# A minibinder against 2,4-dihydroxyhept-2-ene-1,7-dioic acid aldolase

The target was 2,4-dihydroxyhept-2-ene-1,7-dioic acid aldolase from the Parcubacteria group.

Target sequence: MEKEYDDWNKLKKDLSTKKSNIFFHKGDIWFASIGKNIGDEEDGKHSSFERPILIVRKFNNNIFLGIPLTLNEEKEGKYYHKLNSFSGSTAILSQVRLFDAKRLLRIIGKVENEELKEVKSKIRKIV

Starting binder sequence: QVDSLDDFTPEEMALIFALSAADDPEMIRIFREHARSSGLASPFSRFEGLSDEEIRRAGREQQRELRRRLQ

Folding the sequences together gives this model.
């Protein structure tokens, strides 16, 4: 629907112009604004085009390495990791990406350090 | 050389950046503006001298390769 694309374009423009002072850390899980730009899976479904993202590593206040999460329990295999620390969610390892921190909206959880290390190990086997 | 499993190699980060640029071309601009301030320049030196379109093309090729391996 053209209105949905217009809403996403407006949100993306607003996000690109805001000054970010968000404090975030590795292991955090945030809802982030990702729209139709990220991956093949679901687009953001809310007015802000939101999807949960696990922060794997922070490079600076502007750039982080992240992995989108899905609630789809049917996703299995070496490209997926079911989170123990944040139940009901699966990390889509093949969609690991660098993100602009301005996309972060609100924190919703964290993973334990040992699980984060496991996730990083699995990503390195894919890339 | 990475000393622990917490660190990605420069080659791994370069691949991930290319994938990111294919999904969101604005990441190229953000990288050029902010990556050097964080010490990321070394992992991404292979992209110095490439145009934005060359980086995006590399990313699209890597996306296709990754999708084939997922099959």
């Amino acid at each position: 629907m053209e209105k949905e694309y217009d809403d996403w374009n407006k949100l993306k423009k607003d996000l690109s112009t805001k000054k970010s002072n968000i404090f975030f850390h590795k292991g955090d899980i945030w809802f982030a604004s990702i729209g139709k730009n990220i991956g093949d899976e679901e687009d953001g479904k809310h007015s802000s085009f939101e999807r949960p993202i696990l922060i794997v590593r922070k490079f600076n206040n502007n750039i982080f390495l992240g992995i989108p999460l899905t609630l789809n329990e049917e996703k299995e295999g070496k490209y997926y990791h079911k989170l123990n620390s944040f139940s009901g969610s699966t990390a889509i390892l093949s969609q690991v990406r660098l993100f602009d921190a301005k996309r972060l909206l609100r924190i919703i959880g964290k993973v334990e350090n040992e699980e984060l290390k496991e996730v990083k190990s699995k990503i390195r086997k894919i890339v | 050389q990475v000393d622990s499993l917490d660190d990605f190699t420069p080659e791994e980060m370069a691949l991930i950046f290319a994938l990111s640029a294919a999904d969101d071309p604005e990441m190229i601009r953000i990288f050029r503006e902010h990556a050097r301030s964080s010490g990321l320049a070394s992992p991404f030196s292979r992209f110095e001298g490439l145009s934005d379109e060359e980086i995006r093309r590399a990313g699209r090729e890597q996306q296709r390769e990754l999708r084939r391996r997922l099959q």

All structures and mutational effects described here were computed, not measured at the bench.

## 1. D7→S + I16→V

Binder I16, in helix 1, packed against target L65, V96 and R97, while loop residue D7 only grazed target R57 and R124. The variant was predicted to bind much more weakly than the starting sequence. No reliable complex emerged. Valine may have underfilled the hydrophobic contact, but the two mutations could not be separated.

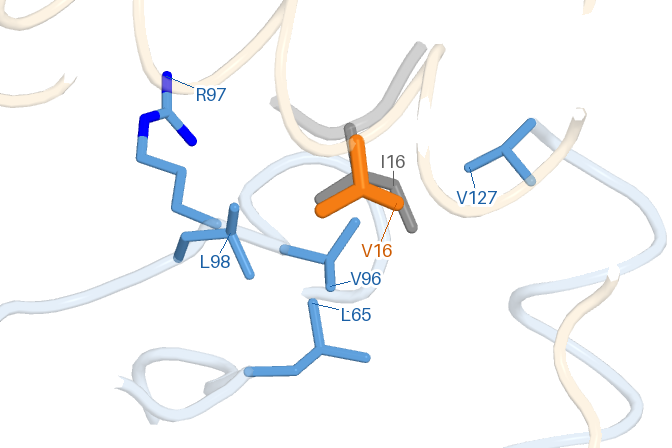
I16→V beside target L65, V96 and R97, with the old side chain gray, the new one orange and target residues blue. Here and below, any dashes link polar atoms that lie close in one sampled model; some don't hold up in repeat predictions, and the text doesn't count them.

## 2. M13→N

M13, also in helix 1, lay against target F59 and L98. Predicted binding was much weaker with asparagine. N13 hydrogen-bonded to target R57 but gave up the packing, and binder I16, M27 and L70 each lost a contact. A polar bond was probably a poor trade for covering this hydrophobic surface.

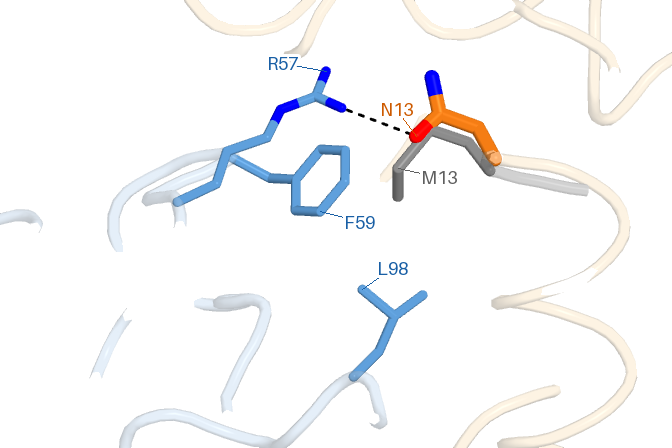
M13→N near target R57, F59 and L98.

## 3. D24→E

In the loop after helix 1, D24 formed a salt bridge with target R103. Glutamate here was predicted to weaken binding greatly, and the binder could not be placed with confidence. Since the charge was unchanged, the loop may depend on aspartate's shorter reach.

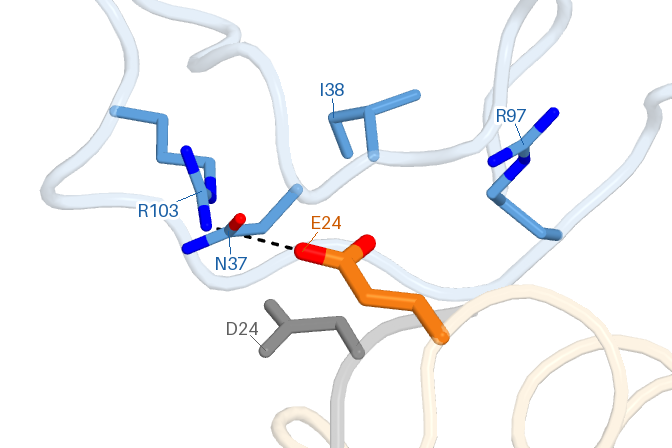
D24→E with target N37, R97 and R103.

## 4. M13→A + I30→V

M13 covered target F59 and L98, and I30 in helix 2 met target I63 and D100. This pair was predicted to bind far more weakly. It gave no dependable pose. Both mutations removed hydrophobic bulk, and variant 2 suggested that losing M13 might be enough to explain the drop.

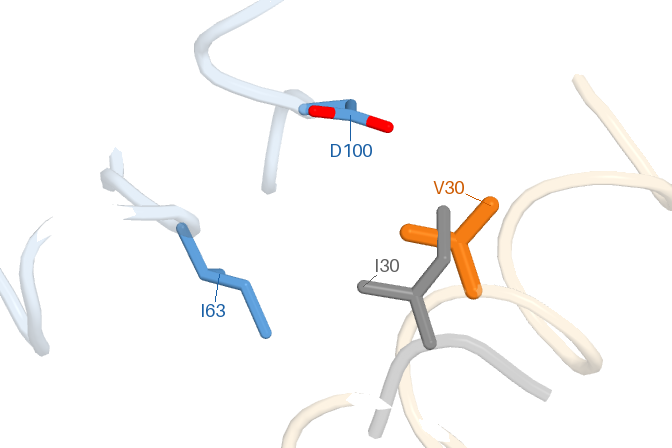
I30→V beside target I63 and D100.

## 5. L15→R

L15 in helix 1 rested on V127, the last residue of the target chain. With arginine, the binder was predicted to bind more tightly, and this became the parent sequence. R15 kept the packing and added a hydrogen bond to the V127 backbone. Its long stem and polar tip apparently suited the chain end, outweighing contacts lost by binder I16, S38 and L70.

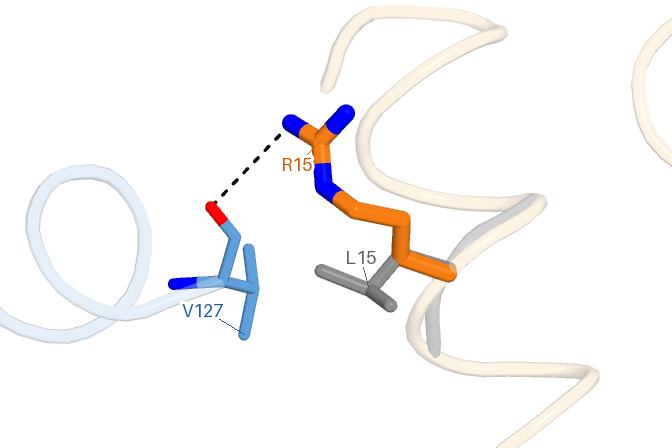
L15→R next to target V127.

## 6. I30→L

I30 packed on target I63 and D100. Its isomer was predicted to bind more weakly than the parent sequence and was dropped. L30 touched the same residues, and binder S38 regained target N60, so the contacts did not explain the loss. Isoleucine's branching may simply fit better.

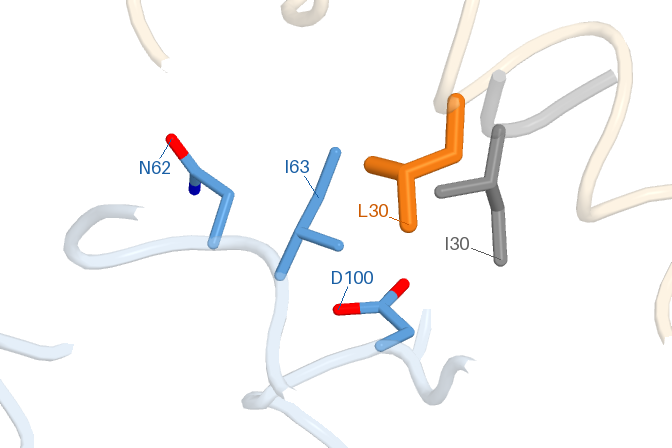
I30→L with target N62, I63 and D100.

## 7. A14→T + D23→A

Both positions lay in helix 1. A14 had no lasting target contact, whereas D23 packed on target I38 and R97 and formed a salt bridge with the latter. Weaker binding was predicted. T14 stayed off the interface, A23 kept only the packing on R97, and binder L19 lost touch with that arginine. The missing salt bridge was the likelier cause, though A14→T was not tested alone.

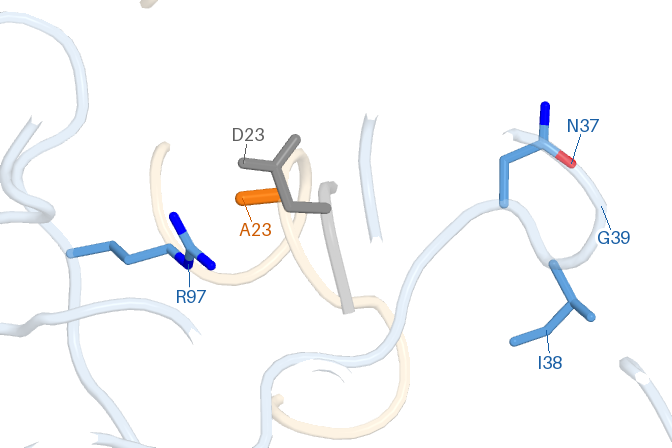
D23→A near target I38 and R97.

## 8. L70→V

L70, near the end of helix 3, contacted target Y79. The variant was predicted to bind about as tightly as the parent sequence, which was retained. V70 still reached Y79, suggesting that a smaller hydrophobic side chain was sufficient.

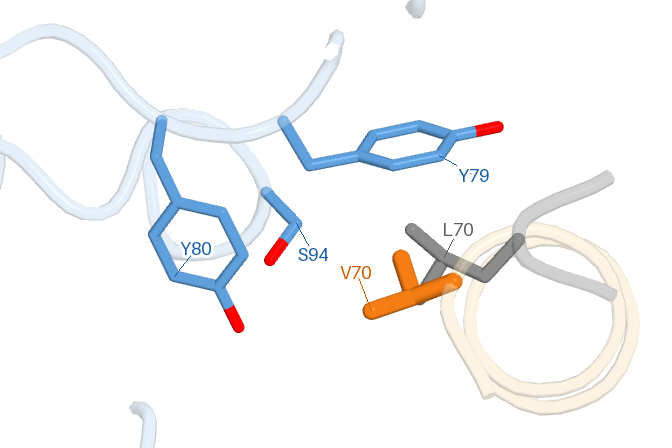
L70→V with target Y79, Y80 and S94.

## 9. D23→A + D24→N

These neighboring aspartates paired with target R97 and R103, respectively. Neutralizing both was predicted to make binding much weaker. A23 hardly reached R97, binder L19 again lost it, and N24 hydrogen-bonded to target N37 in place of the salt bridge. The drop exceeded that of variant 7, which also carried D23→A, hinting that D24 made its own contribution.

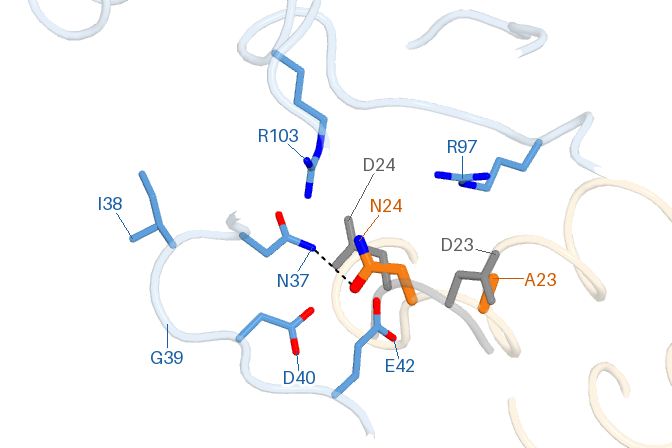
D23→A + D24→N among target N37, I38, R97 and R103.

## 10. M27→L

M27 in helix 2 lay across target L98 and F99. The leucine variant was predicted to bind more weakly. It retained both partners, and binder R69 gained a backbone hydrogen bond to target Y79, leaving no obvious explanation. Unbranched methionine may conform better to this strand.

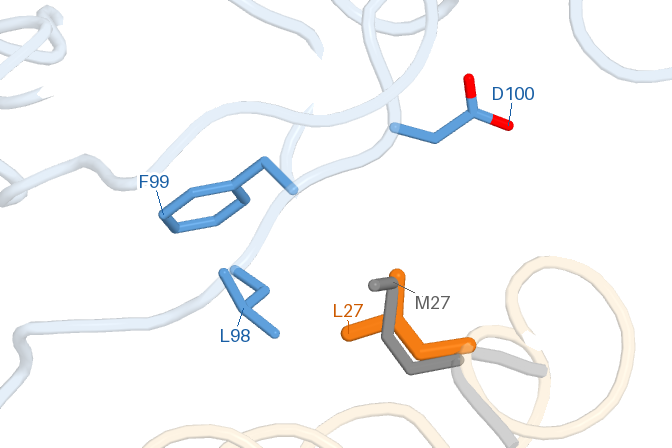
M27→L against target L98, F99 and D100.

## 11. D23→T + L40→M

D23 held the salt bridge to target R97, and L40, in the loop after helix 2, packed on target F59 and I63. Together the mutations were predicted to weaken binding. M40 kept leucine's partners, but T23 only packed on R97, and binder L19 lost that contact once more. A new salt bridge from binder D7 to target K120 did not compensate. The pattern again pointed to the charge at 23, without excluding a cost from M40.

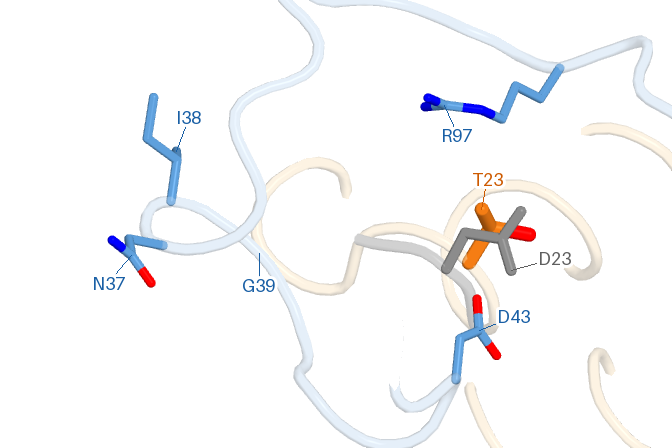
D23→T near target I38 and R97.

## 12. F8→M + S38→M

F8, in the loop before helix 1, nestled among target L65, K120, I123 and R124. S38 in helix 2 only brushed target F59 and N60. The prediction was for far weaker binding. With no trustworthy pose to inspect, either the loss of the aromatic ring or crowding at 38 could have been responsible.

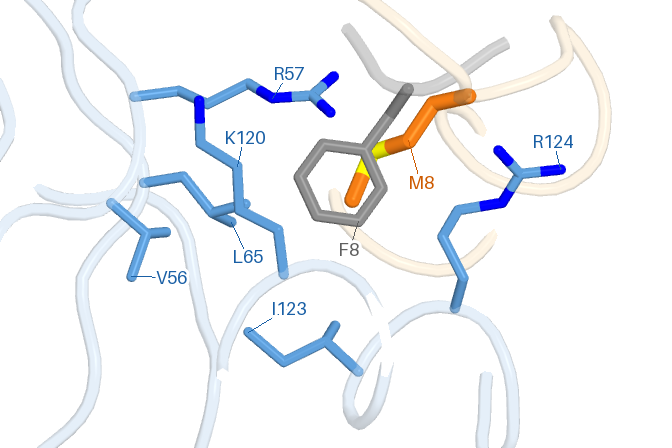
F8→M among target L65, K120, I123 and R124.

## 13. I16→A + L40→I

I16 contacted target L65, R97 and V127, and L40 covered target F59 and I63. This variant was predicted to bind much more weakly. As in variant 1, shrinking I16 coincided with an unreliable complex. That suggested a need for bulk at 16, although both variants carried a second mutation.

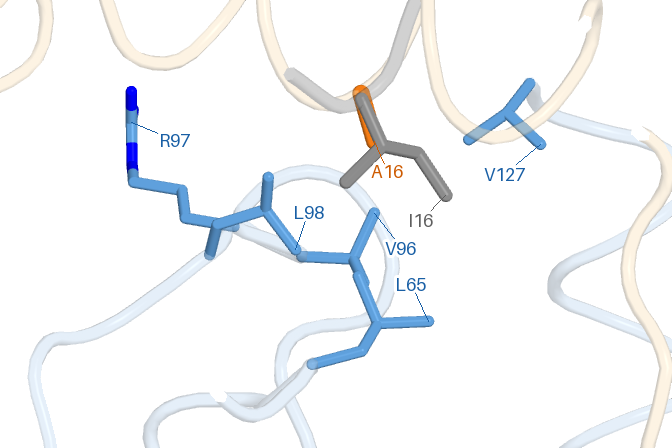
I16→A with target L65, R97 and V127.

## 14. E12→Q

E12 in helix 1 packed on target R124 and V127 and made a salt bridge with R124. Predicted binding was essentially unchanged, so the parent sequence stood. Q12 still touched V127 and hydrogen-bonded to the R124 backbone. Binder D7 gained a salt bridge to target K120 and binder S37 a hydrogen bond to target N60, while binder L66 lost target I126. These exchanges seemed to cancel.

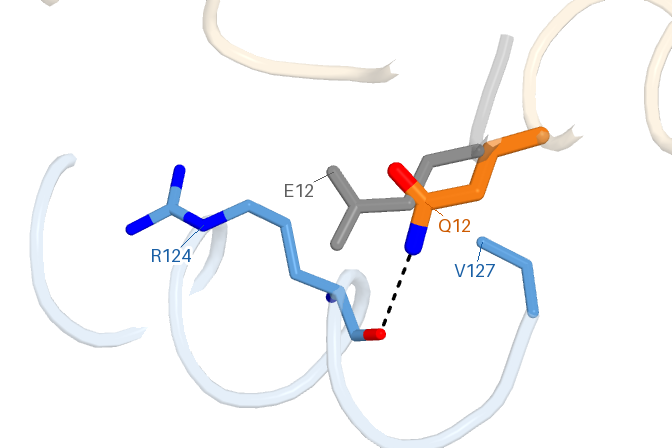
E12→Q beside target R124 and V127.

## 15. E12→Q + L66→W

E12 paired with target R124, and L66 in helix 3 touched target I126. The combination was predicted to bind more tightly and became the parent sequence. Q12 behaved as before, while W66 spread over target S94, I126 and V127 and hydrogen-bonded to the S94 backbone. Binder H34 also gained a backbone hydrogen bond to target N60. Because E12→Q alone had been neutral, the gain most likely came from tryptophan, which offers both a broad ring and an NH donor.

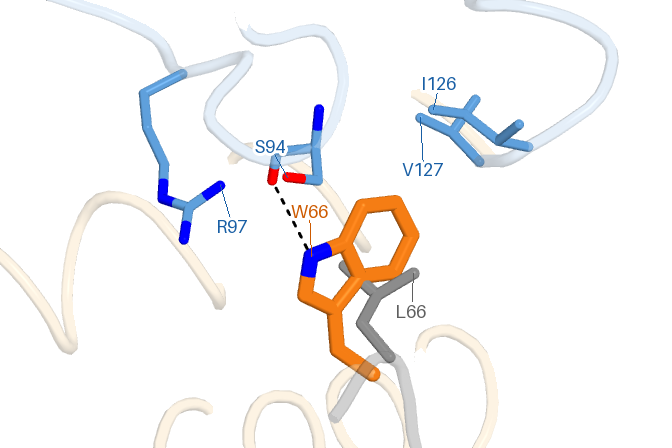
L66→W with target S94, I126 and V127.

## 16. L40→A

L40 still packed on target F59 and I63. Trimming it was predicted to weaken binding. A40 made no persistent contact, and binder H34 and S37 lost their hydrogen bonds to the target's N60 and N62 region. Binder H34, P43 and F44 picked up packing on F59 or I63, but apparently could not replace the leucine.

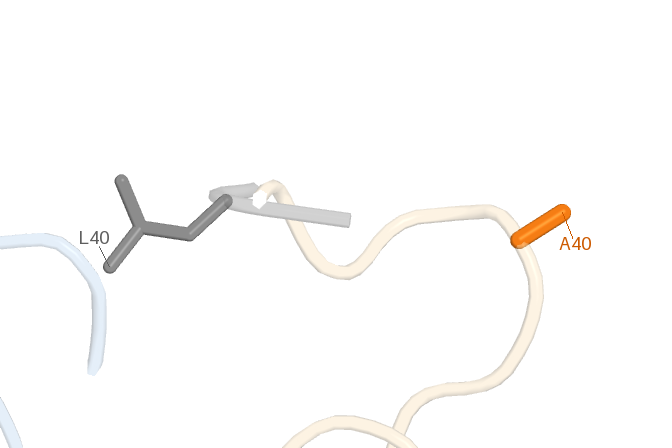
L40→A, with the old binder overlaid on the new pose and no target residue near enough to draw.

## 17. R15→N + L40→N

R15 hydrogen-bonded to the backbone of target V127, and L40 lay on target F59 and I63. The variant was predicted to bind more weakly. Neither asparagine engaged the target steadily, and binder I16 and F31 both lost packing. Asparagine was probably too short at 15 and too polar at 40, though their shares of the loss were unresolved.

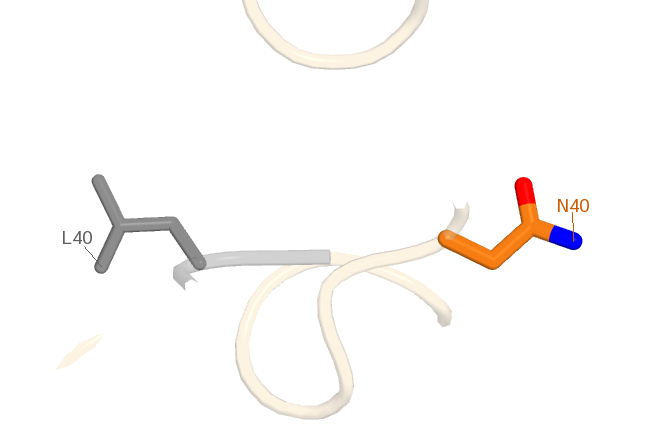
L40→N, with the old binder superposed on the new pose and no target residue within drawing range.

## 18. F31→N

F31 in helix 2 spanned target I63 and L98. Predicted binding weakened with asparagine. N31 scarcely reached either residue, binder M13 and I16 lost L98, and binder M27 lost target D100. The ring seemed to support neighboring contacts as well as making its own.

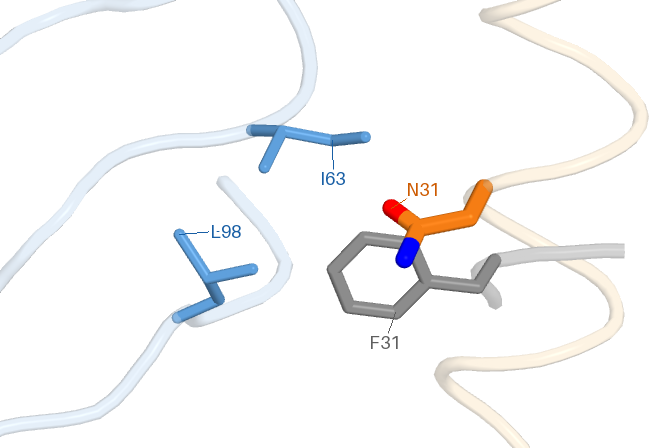
F31→N near target I63 and L98.

## 19. G59→A + L70→V

In helix 3, binder G59 had no consistent target contact, while L70 packed on target Y79 and S94. This variant was predicted to bind more tightly and was kept. A59 remained off the interface, V70 kept both partners, and binder R15 regained packing on target V127. The contacts explained little. Alanine may have stabilized the helix, since L70→V alone had been neutral, but that test used an earlier parent sequence.

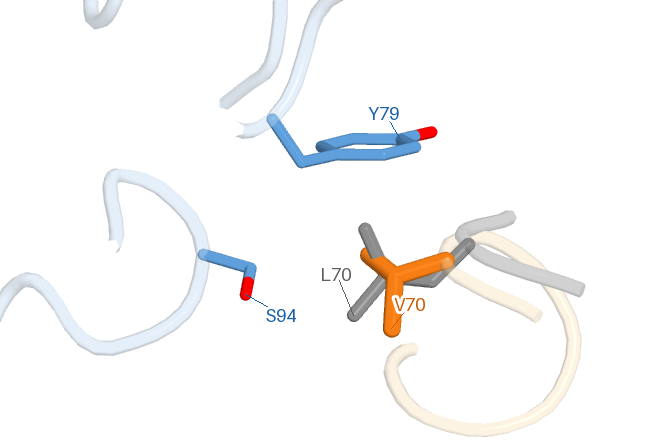
L70→V beside target Y79 and S94.

## The final design

Variant 19 was the best overall, carrying E12→Q + L15→R + G59→A + L66→W + L70→V. It had a confidently modelled interface and was predicted to bind much more tightly than the starting sequence.

Final binder sequence: QVDSLDDFTPEQMARIFALSAADDPEMIRIFREHARSSGLASPFSRFEGLSDEEIRRAAREQQREWRRRVQ

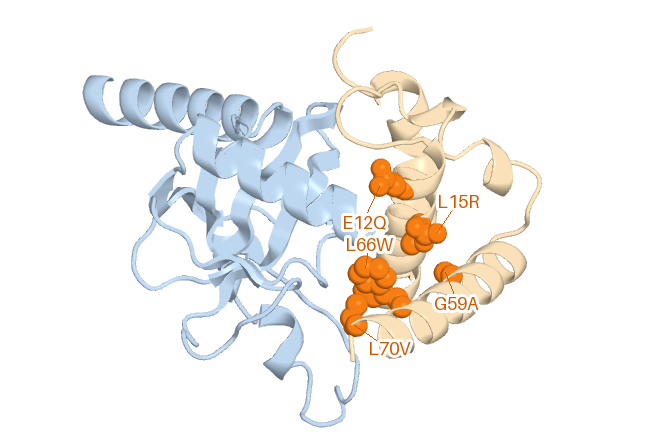
The final complex, with the target pale blue, the binder pale orange and side chains changed from the start as orange spheres.

## What the target wants

The predictions favored large hydrophobic side chains over target F59, I63, L65 and L98. Binder M13, F31 and L40 had direct support from single mutations, while F8 and I16 were implicated only in pairs. Shape seemed to matter too, as leucine was a poorer substitute for both M27 and I30.

Beside this patch, the models favored aspartates at binder 23 and 24, facing target R97 and R103. At the target's chain end, they preferred side chains that both pack and donate a hydrogen bond to backbone: R15 for target V127, and W66 for target S94, I126 and V127. Binder position 12 accepted glutamate or glutamine, position 70 accepted leucine or valine, and alanine at 59 may have helped indirectly.

The changes to avoid, by these predictions, were small or polar residues over the hydrophobic patch, loss of charge at 23 and 24, and even the extra methylene of glutamate at 24.